# A nanobody against a stress-response A/B barrel protein

The target was a stress-response A/B barrel domain-containing protein from Sphingomonadaceae: MAVVAALGSSIIAGRAIAAGSGGRKQMVHHVFFWMKTPGRWTDVDKLIAGLETLRAIPEIRELRIGVPADTENRSVVDGSYGVSELMVFDTVEDQRRYQDHPIHKRFVESCGELWDRVVVYDSIDV

The starting nanobody, numbered sequentially along its chain, was: QVQLVESGGGSAQPGGSLRLSCAVSGSGYIIYEVGWFRQAPGKQRELVARIFAFTGRTNYADSVKGRFTISRDNGWNTVYLQSNSLKPEDSAVYYCNVEALDPGTLPESDYWGQGTQVTVSS

Predicted complex (target, then binder):
Amino acid sequence: MAVVAALGSSIIAGRAIAAGSGGRKQMVHHVFFWMKTPGRWTDVDKLIAGLETLRAIPEIRELRIGVPADTENRSVVDGSYGVSELMVFDTVEDQRRYQDHPIHKRFVESCGELWDRVVVYDSIDV
Amino acid sequence: QVQLVESGGGSAQPGGSLRLSCAVSGSGYIIYEVGWFRQAPGKQRELVARIFAFTGRTNYADSVKGRFTISRDNGWNTVYLQSNSLKPEDSAVYYCNVEALDPGTLPESDYWGQGTQVTVSS
Repeated sequence: MAVVAALGSSIIAGRAIAAGSGGRKQMVHHVFFWMKTPGRWTDVDKLIAGLETLRAIPEIRELRIGVPADTENRSVVDGSYGVSELMVFDTVEDQRRYQDHPIHKRFVESCGELWDRVVVYDSIDV
Repeated sequence: QVQLVESGGGSAQPGGSLRLSCAVSGSGYIIYEVGWFRQAPGKQRELVARIFAFTGRTNYADSVKGRFTISRDNGWNTVYLQSNSLKPEDSAVYYCNVEALDPGTLPESDYWGQGTQVTVSS
């Protein structure tokens, strides 16, 4: 993992939340990016760096950034995306605040030319 | 701001080795790519090696494959180029290059050191 911000600095969202059980329903905002130029690895790592900047947005409870895992090929596994983003929010309203946040807008401005397709799955806990 | 200082250059005999270092300092940036480039007199600057910070992939110019290795410490404070089996055609000024994002702005994410001379006797 390559983190070069001030050494020893935690990402702002380092607080652990002890989730009891289903008393509080959170939402997951799960995003998959297809790169405009597949195979241009600098673009993949730049997009990941851009996603790391989103950690400063206070509404985000968790952020996980990934690439397709090298798991067994099965017809139900879609590994054709380049980068994935999983975020947890306490409420749908918090996701909307994230969407409108200046940091998110700067991310889109800086990195939006790197992808040509995005798919989003927003889900709420049961 | 990112600042880069190269070191480890100097003179070598053919077949010798040098280890180049690039000290990376500054705060408020996220590195996604580090490279070593070189430029011989009268030639264009060319890529030698690069490493991608998150995926860990590396690229090498064909002219150095198997002889040069790019690496870094765990904190990305120092990036290295281990240069083995040196040839006279490896003589050049070597530059460290970092591509990074500043979370606040980011039109110019490209940072360069001042360079370190490598001279391999013919």

Every structure and binding outcome here was predicted by computer, and none was checked by experiment.

## CDR1 and CDR2 around target D45

Let's begin with Y32H, in the binder's CDR1. The predicted verdict was a severely impaired binder. In the template, our best design at any given point, Y32 lay against the target's D45, K46 and A49. Histidine reached only A49, so its smaller, more polar ring probably covered too little of this helix.

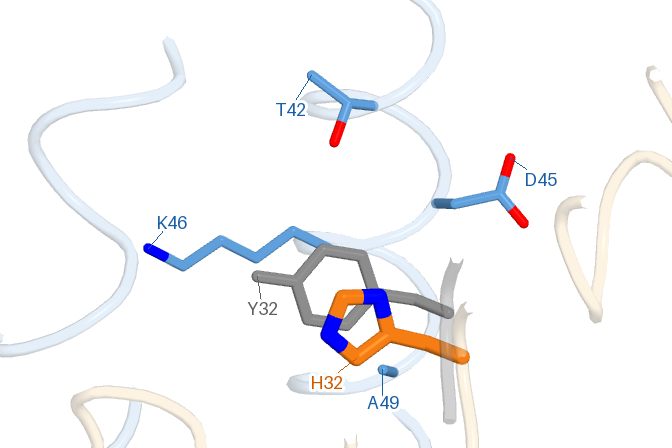
Y32H beside target T42, D45, K46 and A49, with the old side chain in gray, the new one in orange and the target in blue. Throughout, dashed lines are the polar contacts of just the one model drawn; the text goes by what most predictions agree on, which may be fewer bonds.

From what the model said, T55Y in CDR2 likely weakened binding a great deal. T55 had nestled against target D45, hydrogen-bonding through both backbone and side chain. With tyrosine, the binder could not be placed reliably. Presumably the long ring could not put its hydroxyl where threonine's had been.

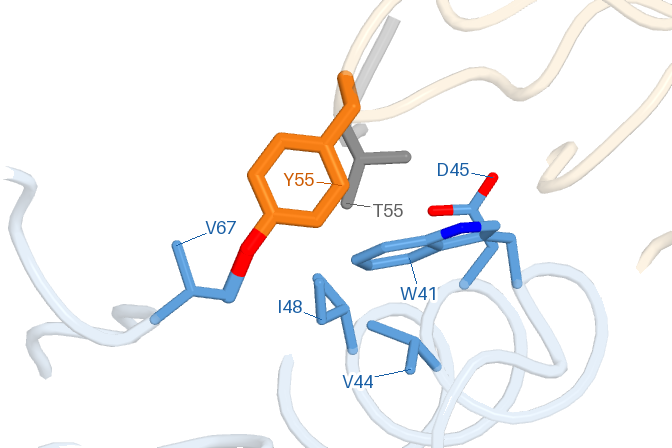
T55Y with target W41, V44, D45, I48 and V67.

Between the template and F52H, also in CDR2, the better predicted binder was the template, by far. F52 had rested on the target's W41, T42 and D45, while the mutant had no dependable placement. A polar ring may have been unwelcome there, but we had no new contacts to check that against.

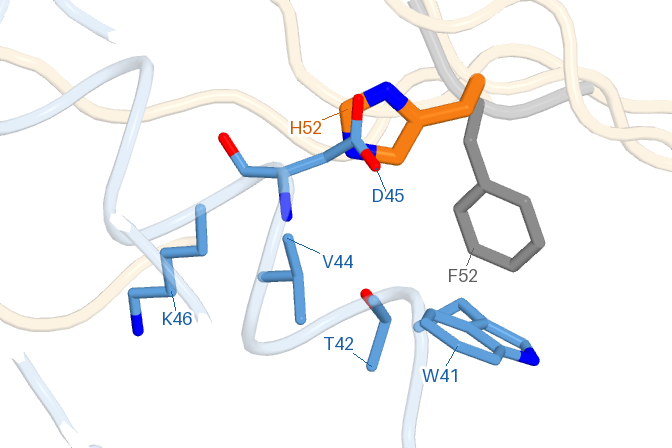
F52H laid onto the template's pose, with target W41, T42, V44, D45 and K46.

With R57I in CDR2, affinity was expected to hold steady. Isoleucine leaned on target W41 as arginine had, suggesting that this contact needed no charge. Elsewhere, binder E108 gained a salt bridge to target K46, and binder E33 lost its hydrogen bond to target T42. We stayed with arginine.

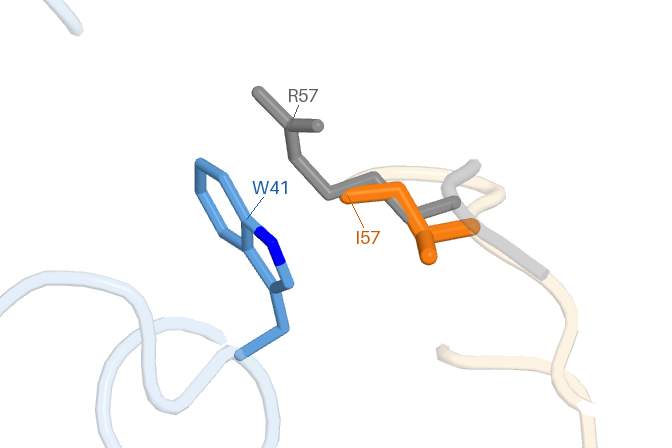
R57I next to target W41.

The modeled complex suggested that T55H loosened binding. Histidine kept the backbone hydrogen bond to target D45 and touched W41, but lost threonine's side-chain bond and packing with D45. Binder E108 again paired with target K46, without rescuing the mutant. Both replacements thus pointed to a short hydroxyl side chain as the better fit.

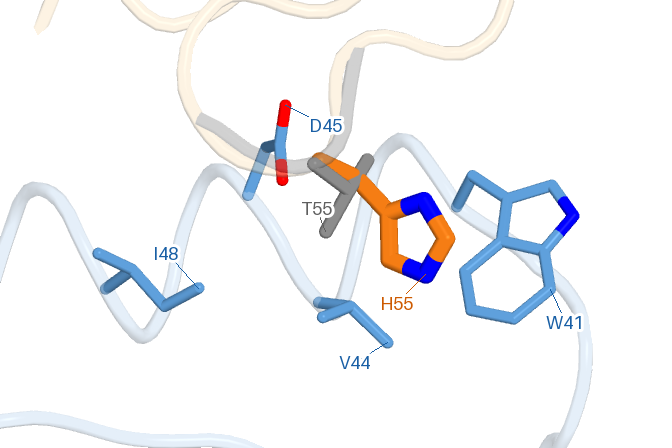
T55H with target W41, V44, D45 and I48.

The sequence containing E33K, in CDR1, was predicted to bind far more loosely. E33 had hydrogen-bonded to target T42, whereas lysine found no lasting partner, and the whole binder shifted. Its R57 gained a salt bridge to target D45, but its A53 and F54 lost their backbone bonds to that residue, and its I30 left target A49. Reversing the charge apparently upset the register of both loops.

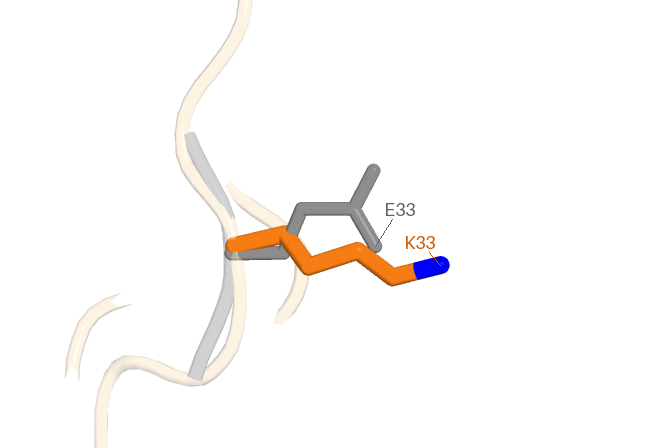
E33K, with the old binder laid onto the new pose and no target residue close enough to draw.

## CDR3 near target T42 and T53

Now to CDR3, and E99V. The model's verdict was a badly impaired binder. E99 had only grazed target T42, yet with valine no trustworthy complex emerged. So faint a contact did not explain so large an effect.

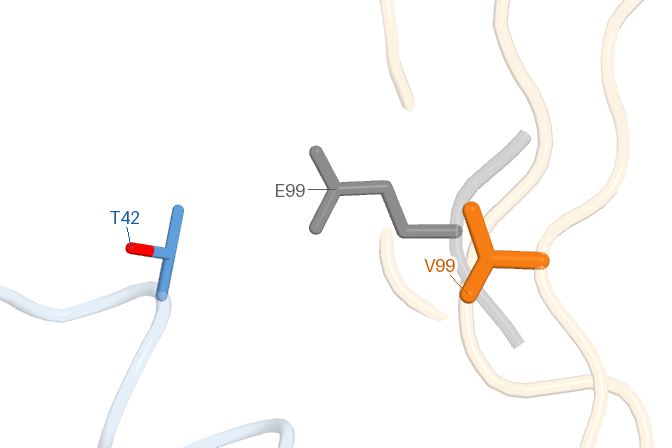
E99V near target T42.

According to the model, P103T likely enhanced binding. P103 had sat against target T53, which threonine merely brushed, but farther along the loop binder E108 formed its salt bridge to target K46. Removing proline's backbone constraint may have let CDR3 settle more comfortably. The bridge alone was a doubtful explanation, since we had seen it in mutants that were no better. P103T went into the template.

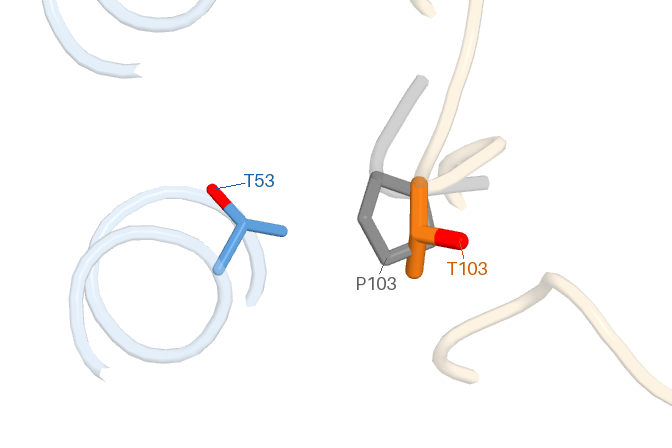
P103T beside target T53.

## Side chains facing the helix from W41 to A49

Of the new template and its F52G mutant, the better predicted binder was the mutant. Glycine gave up the ring's packing on target W41 and T42 and scarcely reached D45, while binder E33 lost its hydrogen bond to T42. The contacts alone didn't account for the gain. Perhaps glycine gave CDR2 room or backbone freedom that neither phenylalanine nor histidine allowed. F52G was carried forward alongside P103T.

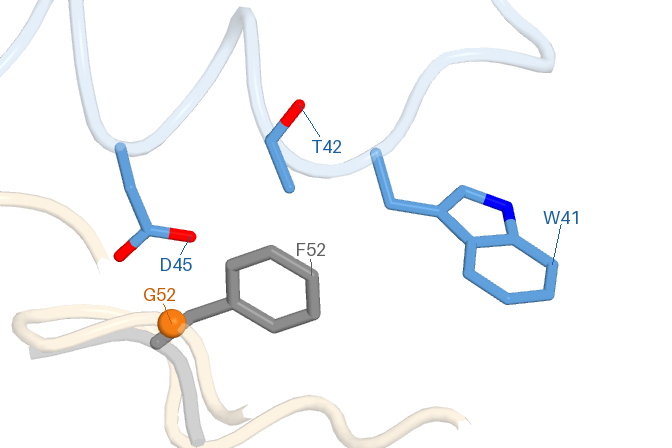
F52G with target W41, T42 and D45.

Given Y32R, affinity was expected to fall steeply. Arginine still met the target's D45, K46 and A49. Meanwhile, binder T55 picked up target V44, and binder E33 came away from target T42. Touching the same residues was evidently not enough: a flexible, positive side chain beside K46 may have been a poor substitute for a broad ring.

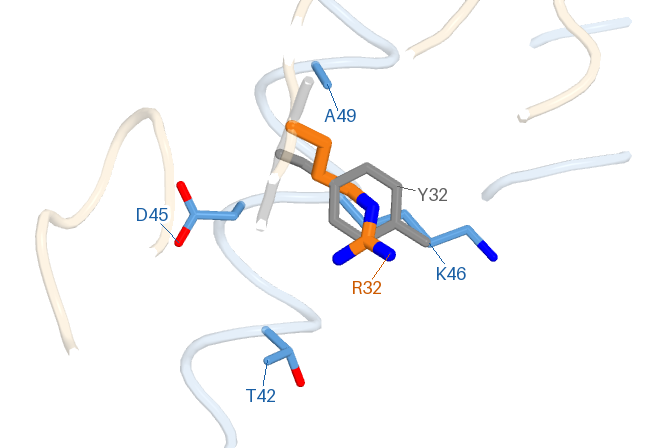
Y32R with target T42, D45, K46 and A49.

The modeled complex suggested that Y32F left binding about where it was. Phenylalanine covered the target's D45, K46 and A49 as tyrosine had, so the hydroxyl seemed dispensable. The template kept Y32.

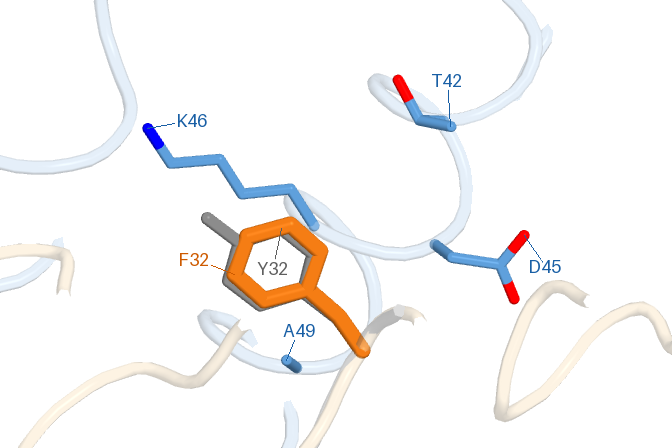
Y32F with target T42, D45, K46 and A49.

The sequence containing E99G was predicted to bind about as tightly as the template, and was not adopted. Neither residue held a persistent contact with the target. The charge therefore looked unnecessary here. Valine's earlier trouble may have come from its branched shape, although it was tried in a different template.

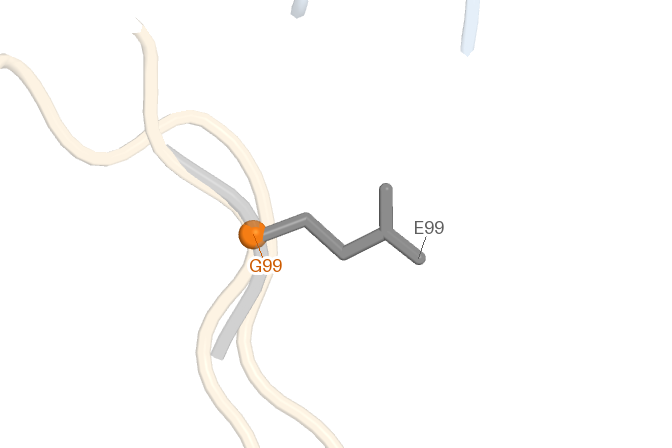
E99G, with no target residue close enough to draw.

For E33V, the computed verdict was an improved binder. By now E33 was simply resting on target T42 without its hydrogen bond, and valine kept that packing. A small nonpolar group could plausibly sit against threonine's methyl without the cost of shielding a charge from water, which would also fit lysine's poor showing. E33V joined the template.

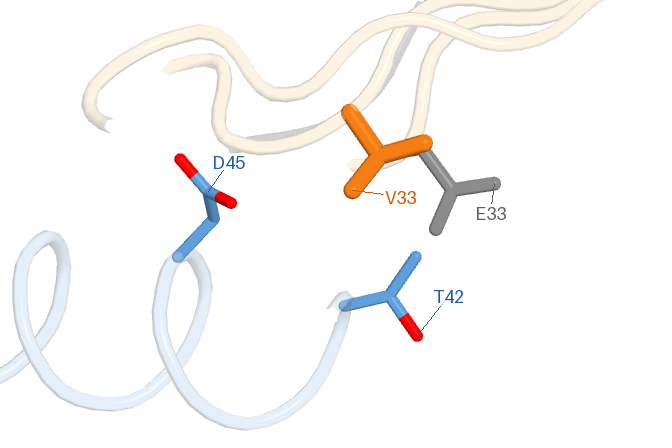
E33V with target T42 and D45.

## Loop contacts with target R106, D45 and A49

As far as the model could tell, G104A in CDR3 had little effect on binding. Both glycine and alanine hydrogen-bonded to target R106 through the backbone, which an added methyl need not disturb. Glycine stayed.

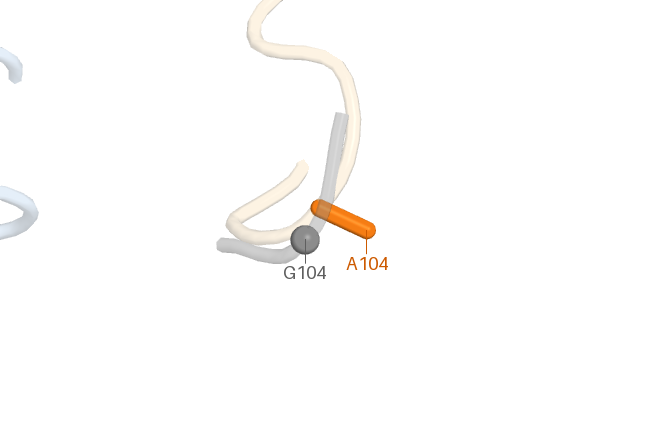
G104A, with no target residue near enough to be shown.

Between the template and F54W in CDR2, neither was clearly the better predicted binder. Tryptophan preserved the backbone bond to target D45 and lay across D45, I48, A49 and E52, just like phenylalanine. The larger ring reached no new partners, and F54 remained.

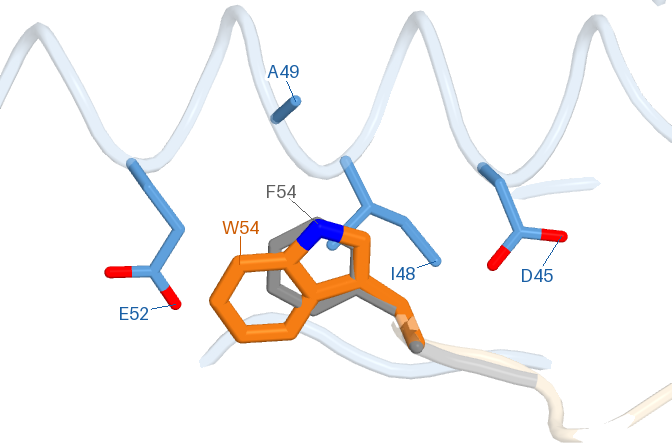
F54W with target D45, I48, A49 and E52.

With Y32W, affinity was expected to stay about level, so the template was unchanged. Tryptophan spanned the same target residues as tyrosine: D45, K46 and A49. Taken together, the mutants at this position suggested a need for a broad, largely nonpolar ring, whose exact identity mattered little.

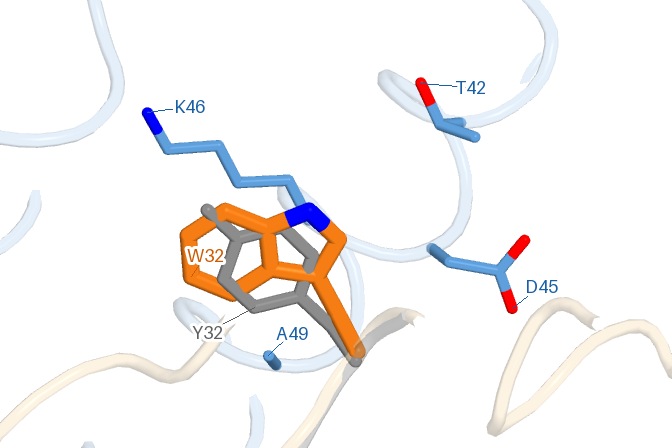
Y32W with target T42, D45, K46 and A49.

The modeled complex suggested that G104V made no real difference to binding. Valine retained glycine's backbone bond to target R106, so even a branched side chain appeared to be tolerated. Again we kept glycine.

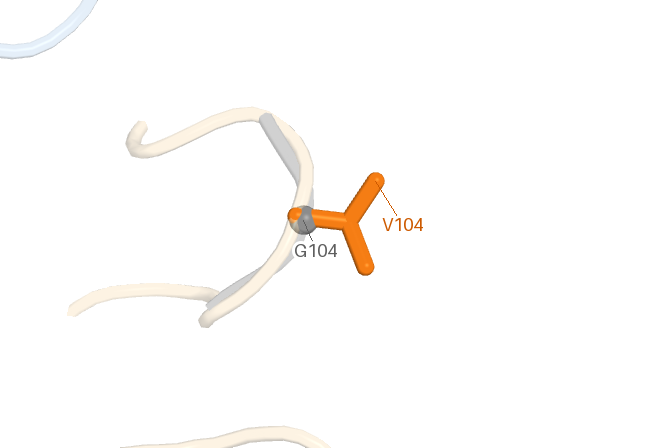
G104V, with no target residue within drawing distance.

## The interface as a whole

The best design carried E33V+F52G+P103T. It was predicted to bind far better than the starting nanobody, with a confidently modeled interface.

Its sequence was: QVQLVESGGGSAQPGGSLRLSCAVSGSGYIIYVVGWFRQAPGKQRELVARIGAFTGRTNYADSVKGRFTISRDNGWNTVYLQSNSLKPEDSAVYYCNVEALDTGTLPESDYWGQGTQVTVSS

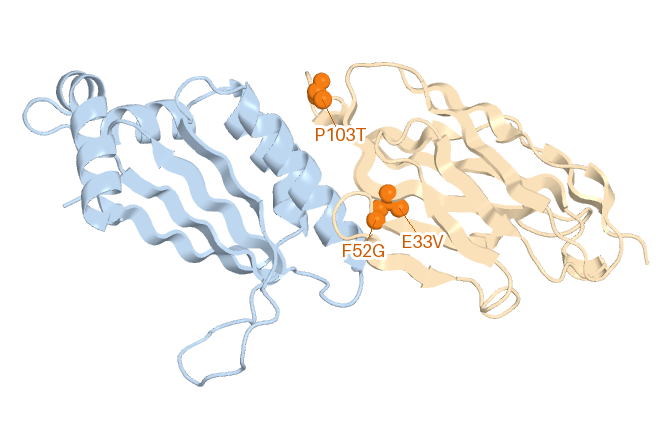
The whole final complex, with the target in pale blue, the binder in pale orange and the side chains that differ from the start as orange spheres.

So what did this target want? The predictions favored a binder organized around target D45, which took backbone hydrogen bonds from binder A53, F54 and T55. At binder position 55 they favored threonine, whose short side chain also bonded to D45. Broad aromatic rings suited positions 32 and 54, covering the helix around target A49: tyrosine, phenylalanine or tryptophan at 32, and either of the latter two at 54.

Around that core, the predictions preferred a small nonpolar valine at binder position 33 against target T42, glycine at 52, and threonine over proline at 103. Position 104 held target R106 through its backbone and accepted glycine, alanine or valine, while arginine or isoleucine served at 57 against target W41. Binder I30 and L101 on target A49, R50 on W41, and the E108 salt bridge to K46 rounded out the interface, though those positions were never varied.

The changes to avoid, by these predictions, were histidine or arginine at binder position 32, lysine at 33, histidine at 52, bulky rings at 55 and valine at 99. Above all, the models favored keeping the hydrogen bonds to target D45 and the aromatic cover beside them, and an extra salt bridge did not make up for disturbing those bonds.